# Substitutions in a minibinder against the DNA polymerase III chi subunit

The target is the DNA polymerase III chi subunit from Halorhodospira, or possibly one domain of it.

Target sequence: MTRVDFYILKQSGVNVREHFACRLAEKAYSQGITVVMLTADHEQTARVDRLLWTFRQGSFIPHACITEHDDEPVVIGTAPDTSPTSDSAVLINLTDDMPHNWAQGARVAEILDQRQTTLKPGRARYKEYQQHGCQPQTHHIDGD

Starting binder sequence: MKKQLEKAAEYADAEGVLGLLEWYIERYPDRLSSETVESVYELVSKRFPDDKAKLERIRELKERFR

All structures and binding outcomes here are model predictions, and experiments might show something different.

## Round 1: K7R

Q: Would K7R likely compromise the binder's hold on the target?

A: Unlikely; the hold probably stays the same. Lys7, in the binder's first helix, forms salt bridges with target Asp49 and Glu68. Arginine keeps only the Glu68 bridge while other polar contacts rearrange, so the Asp49 bridge seems dispensable. The starting design remains the template, the best design so far, on which each round builds.

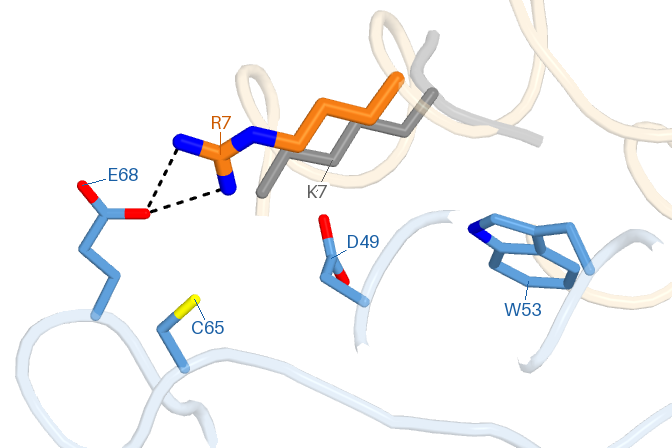
K7R, with the old side chain gray, the new one orange, and target Asp49, Trp53, Cys65 and Glu68 blue. These views use one predicted model apiece and draw its polar contacts as dashes; the description keeps to bonds found in a majority of the models.

## Round 2: L20Y

Q: Is the L20Y variant likely to gain or lose affinity?

A: Likely to lose it. Leu20, in the binder's second helix, rests against target Trp53, Phe60 and Pro62. Tyrosine keeps these contacts and hydrogen-bonds to target Glu72, but binder Tyr24 loses its own bond to that residue. The larger ring may crowd this hydrophobic patch. Leu20 stays.

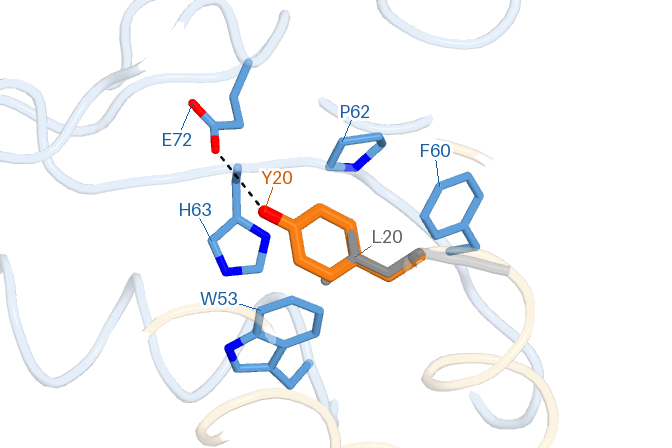
L20Y beside target Trp53, Phe60, Pro62 and Glu72.

## Round 3: A12F

Q: Is the A12F variant predicted to hold on as well as the template?

A: No, it should hold on less well. Ala12, in a binder loop, sits against target Trp53. Phenylalanine also reaches target Ser59 and Phe60, but binder Asp13 loses its hydrogen bond to the target's Gly58 backbone. Fitting the ring may displace the loop, and alanine is kept.

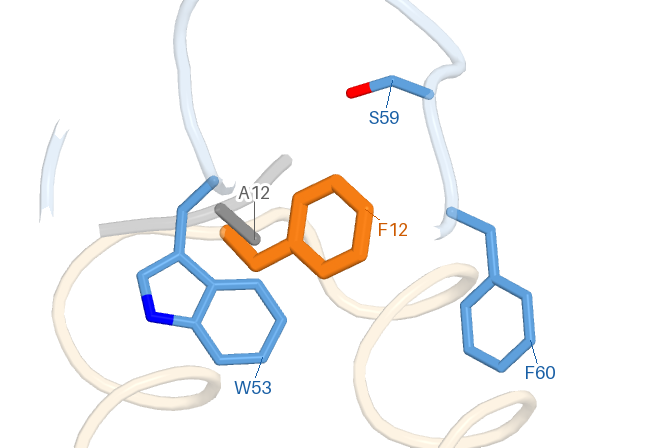
A12F beside target Trp53, Ser59 and Phe60.

## Round 4: R31V

Q: Would R31V likely weaken the binder's grip?

A: Unlikely; the grip is probably unchanged. The binder's loop residue Arg31 pairs with target Asp70, whereas valine makes no lasting contact. That salt bridge apparently adds little, as is common when water competes for the charges. The template stands.

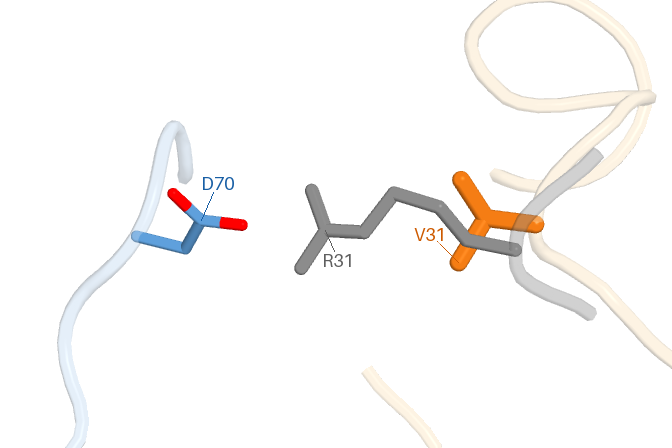
R31V with target Asp70.

## Round 5: A12Q

Q: Should we expect A12Q to gain or lose affinity?

A: Expect a large loss. Binder Ala12 nestles against target Trp53, but with glutamine the model cannot place the binder reliably, so contacts cannot explain the result. Together with A12F, it suggests that the position needs a small side chain. Ala12 stays.

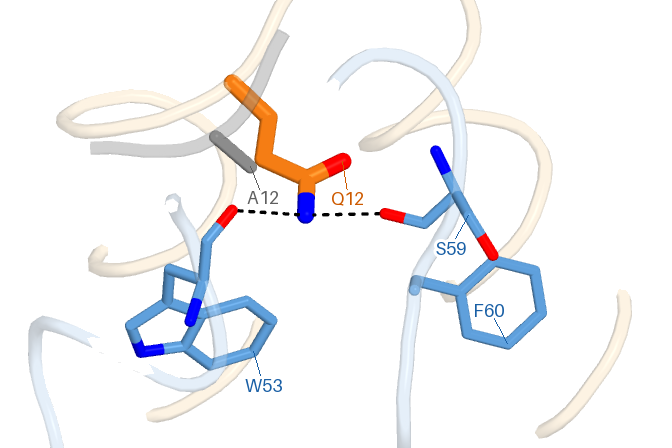
A12Q with target Trp53, Ser59 and Phe60.

## Round 6: K7E

Q: Does the K7E variant still hold onto the target as well as before?

A: Yes, about as well, by prediction. Binder position 7 gives up its bridges to target Asp49 and Glu68 and puts a negative charge near Asp49. Since lysine, arginine and glutamate all fare alike, charge here seems to matter little. The template keeps Lys7.

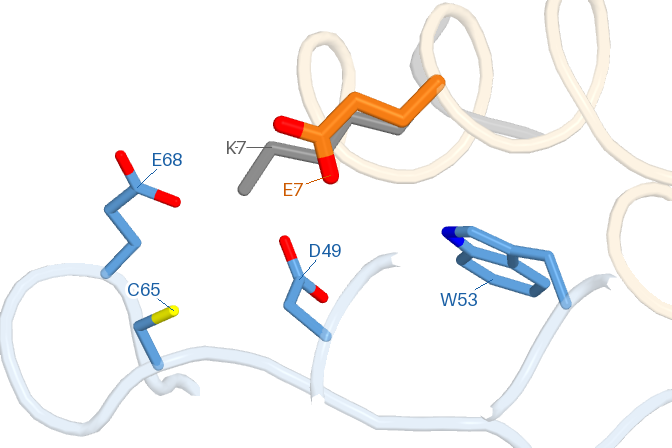
K7E beside target Asp49, Trp53, Cys65 and Glu68.

## Round 7: A8G

Q: Would A8G likely compromise the hold?

A: Yes, it likely would. In the binder's first helix, the Ala8 methyl group presses against target Trp53, which glycine hardly reaches. Lost packing may be the cost, along with glycine's tendency to loosen helices. Ala8 is retained.

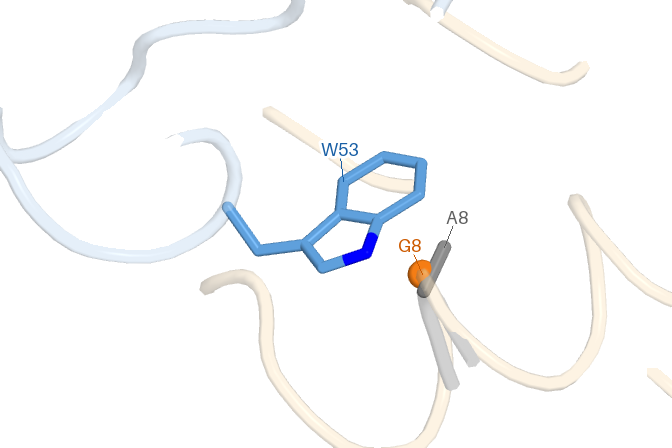
A8G with target Trp53.

## Round 8: K3N

Q: Is the K3N variant predicted to gain or lose affinity?

A: Likely neither; the predicted affinity holds about steady. Lys3, early in the binder's first helix, lies against target Glu68 and forms a salt bridge with it. The shorter, neutral asparagine only grazes Glu68, so this charge pair also looks expendable. The template is unchanged.

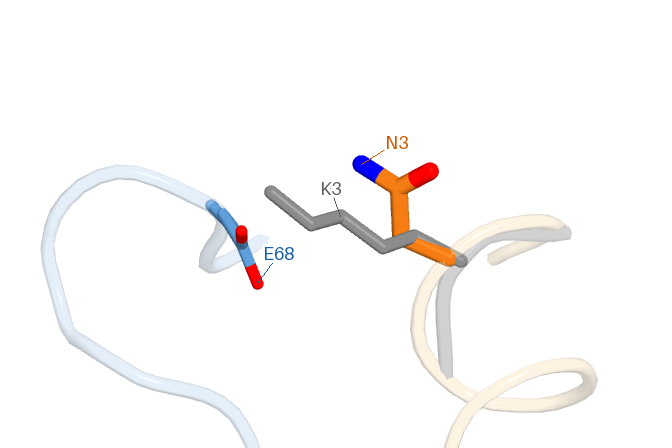
K3N with target Glu68.

## Round 9: Y11W+G16D+Y28F

Q: Does Y11W+G16D+Y28F hold on as well as the template?

A: Yes, and it is predicted to hold even better. In the binder's first helix, Trp11 keeps tyrosine's contacts with target Arg50 and Trp53 and adds Asp49. In the second, Gly16 only brushes target Ser59 and Phe60, while Asp16 lies against Trp53 and Phe60. In the binder's loop, Y28F trades a hydrogen bond to target Asp71 for packing against Asp70.

Broader packing may explain the gain, but no single substitution can take the credit. All three enter the template.

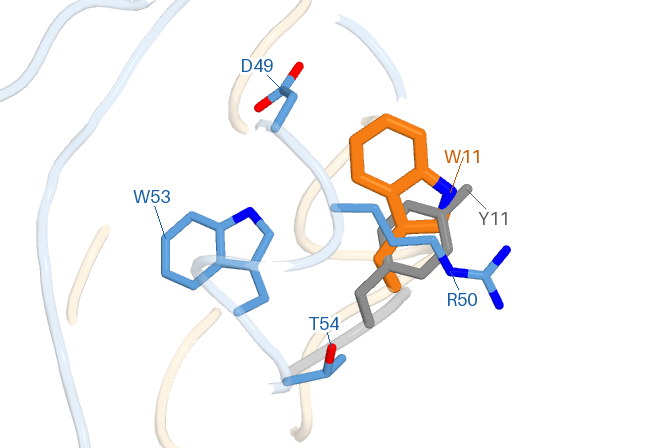
Y11W beside target Asp49, Arg50, Trp53 and Thr54.

## Round 10: W11Y+S45K+E63A

Q: Would W11Y+S45K+E63A likely loosen the hold?

A: Unlikely; it probably stays the same. Binder Tyr11 touches target Arg50 but lacks tryptophan's contacts with Asp49 and Trp53. Positions 45 and 63, in the binder's third and fourth helices, make no persistent target contact before or after. Unless they mask a loss, either aromatic residue serves at position 11. The template keeps Trp11, Ser45 and Glu63.

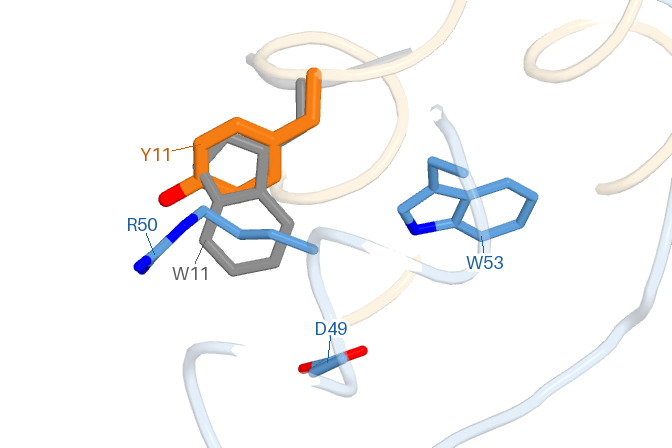
W11Y beside target Asp49, Arg50 and Trp53.

## Round 11: W23Y

Q: Is the W23Y variant likely to gain or lose affinity?

A: Likely to lose it. Trp23, in the binder's second helix, spreads across target Pro62, Glu72 and Pro73, while tyrosine covers only Pro62. Prolines stack well on aromatic faces, and the broader indole presumably spans this stretch better. Trp23 stays.

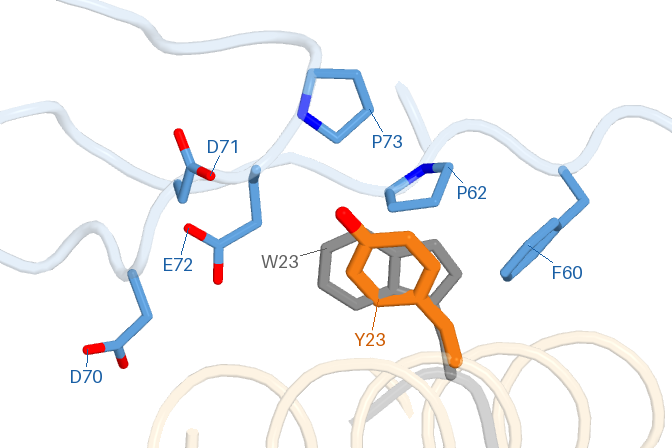
W23Y with target Phe60, Pro62, Glu72 and Pro73.

## Round 12: L20A

Q: Does the L20A variant still hold on as well as before?

A: Yes, and the modelled hold is even better. Binder Leu20 now contacts target Trp53 and Pro62, whereas alanine meets Trp53 and Phe60. Binder Asp13 and Asp16 gain hydrogen bonds to the target backbone at Gly58 and Ser59, respectively, though some contacts elsewhere lapse. The smaller side chain may let the helix settle closer, which fits tyrosine's poorer showing. Ala20 joins the template.

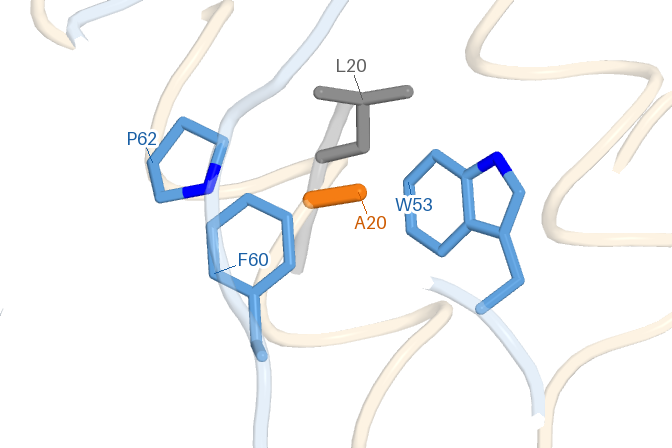
L20A beside target Trp53, Phe60 and Pro62.

## Round 13: D16S

Q: Would D16S likely compromise the binder's hold?

A: Unlikely; the hold would probably tighten. Binder Asp16 lies along target Gly58, Ser59 and Phe60, hydrogen-bonding to the backbone of the latter two. Serine keeps just the Ser59 bond, and binder Glu15 comes to rest on target Gly58. A small hydroxyl may satisfy the backbone without the cost of partly burying a charge. Ser16 is carried forward.

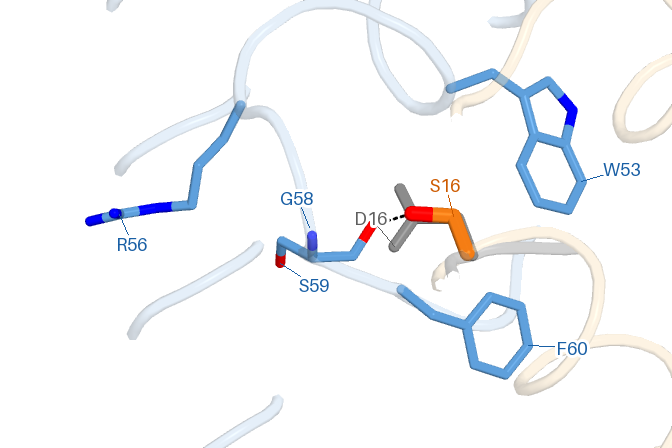
D16S beside target Trp53, Gly58, Ser59 and Phe60.

## Round 14: W11E+E15A+S16G

Q: Is affinity expected to rise or fall with W11E+E15A+S16G?

A: It is likely to fall. Binder Glu11 still meets target Arg50 and Trp53, and binder Ala15 still meets target Gly58, but Gly16 loses serine's bond to the target's Ser59 backbone. The missing ring, the missing hydroxyl or added flexibility could each contribute, and this round cannot separate them. None is adopted.

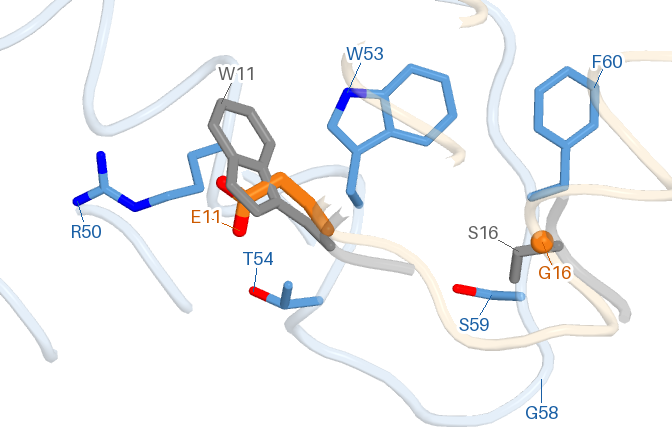
W11E+S16G with target Arg50, Trp53, Gly58, Ser59 and Phe60.

## Round 15: Y24K

Q: Does the Y24K variant keep the template's grip?

A: No, it is predicted to hold far less well. Tyr24, in the binder's second helix, both leans on target Glu72 and hydrogen-bonds to it. Lysine offers a salt bridge instead, while binder Met1 and Gln4 lose their existing hydrogen bonds and other contacts form with target Glu68. An opposite charge apparently cannot replace the ring and its well-placed hydroxyl. Tyr24 stays.

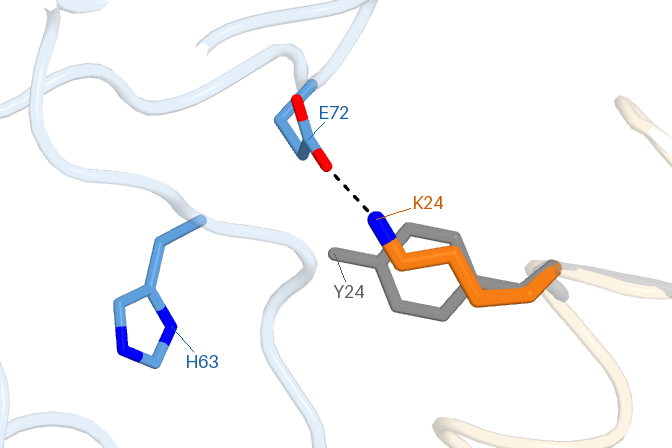
Y24K beside target His63 and Glu72.

## Round 16: W11Y+D13G+S16G

Q: Would W11Y+D13G+S16G likely weaken the hold?

A: Yes, and probably severely. Binder Tyr11 retains contact with target Arg50 and Trp53. However, D13G removes the binder loop's packing on target Gln57 and its bond to the Gly58 backbone, and S16G removes the bond to target Ser59. Since Tyr11 is tolerated in round 10, the glycines are the likelier cause, though neither is tested alone. The template stands.

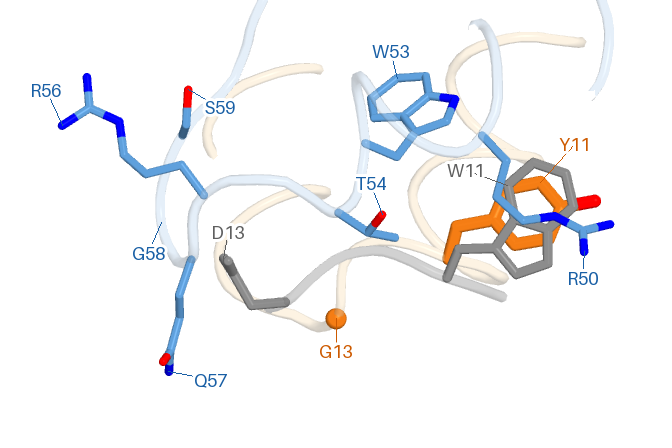
W11Y+D13G with target Arg50, Trp53, Gln57 and Gly58.

## Round 17: A20Y

Q: Is the A20Y variant likely to gain or lose affinity?

A: Likely to lose a great deal. Binder Tyr20 keeps alanine's contacts with target Trp53 and Phe60, adding Pro62 and a hydrogen bond to Glu72. Yet binder Glu15 and Tyr24 lose their packing on target Gly58 and Glu72, respectively. As in round 2, bulk here may push neighbours out of place. Ala20 stays.

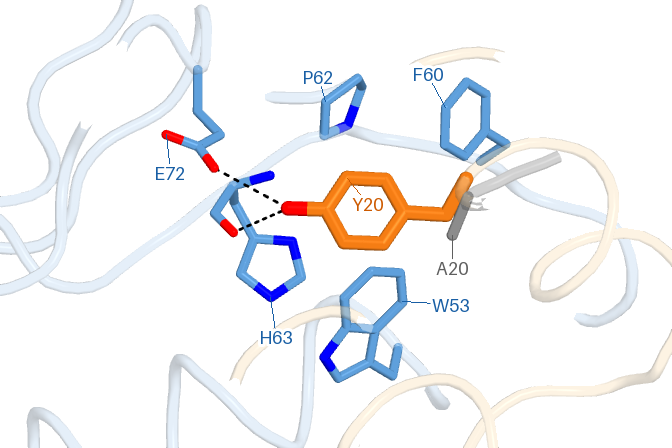
A20Y beside target Trp53, Phe60, Pro62 and Glu72.

## The resulting design

The best design is the template from round 13, Y11W+G16S+L20A+Y28F relative to the start, and it is predicted to bind far better than the starting binder.

Final sequence: MKKQLEKAAEWADAESVLGALEWYIERFPDRLSSETVESVYELVSKRFPDDKAKLERIRELKERFR

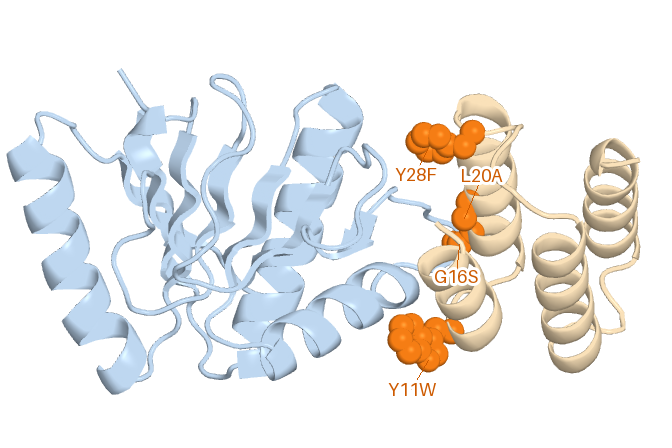
The whole final complex, with the target pale blue, the binder pale orange and the side chains that differ from the start as orange spheres.

## What this target wants from a binder

The predictions favor small side chains facing target Trp53 and Phe60, with alanine at binder positions 8, 12 and 20. Glycine at 8 seems too little, while larger residues at 12 or 20 fare worse even when they add contacts.

Around these alanines, they favor aromatic rings on the binder: tryptophan at 23 across target Pro62 and Pro73, tyrosine at 24 against target Glu72, and tryptophan or tyrosine at 11 beside target Arg50. Binder Phe28 is carried along, but its own contribution is untested.

The target backbone at Gly58 and Ser59 appears to reward hydrogen bonds from binder Asp13 and Ser16. Serine is preferred to aspartate at 16, and combinations that put glycine at these sites fare worse.

The salt bridges from binder positions 3, 7 and 31 each look dispensable. The changes to avoid, by these predictions, are crowding the patch around target Trp53, shrinking binder Trp23 and trading binder Tyr24 for a charge pair.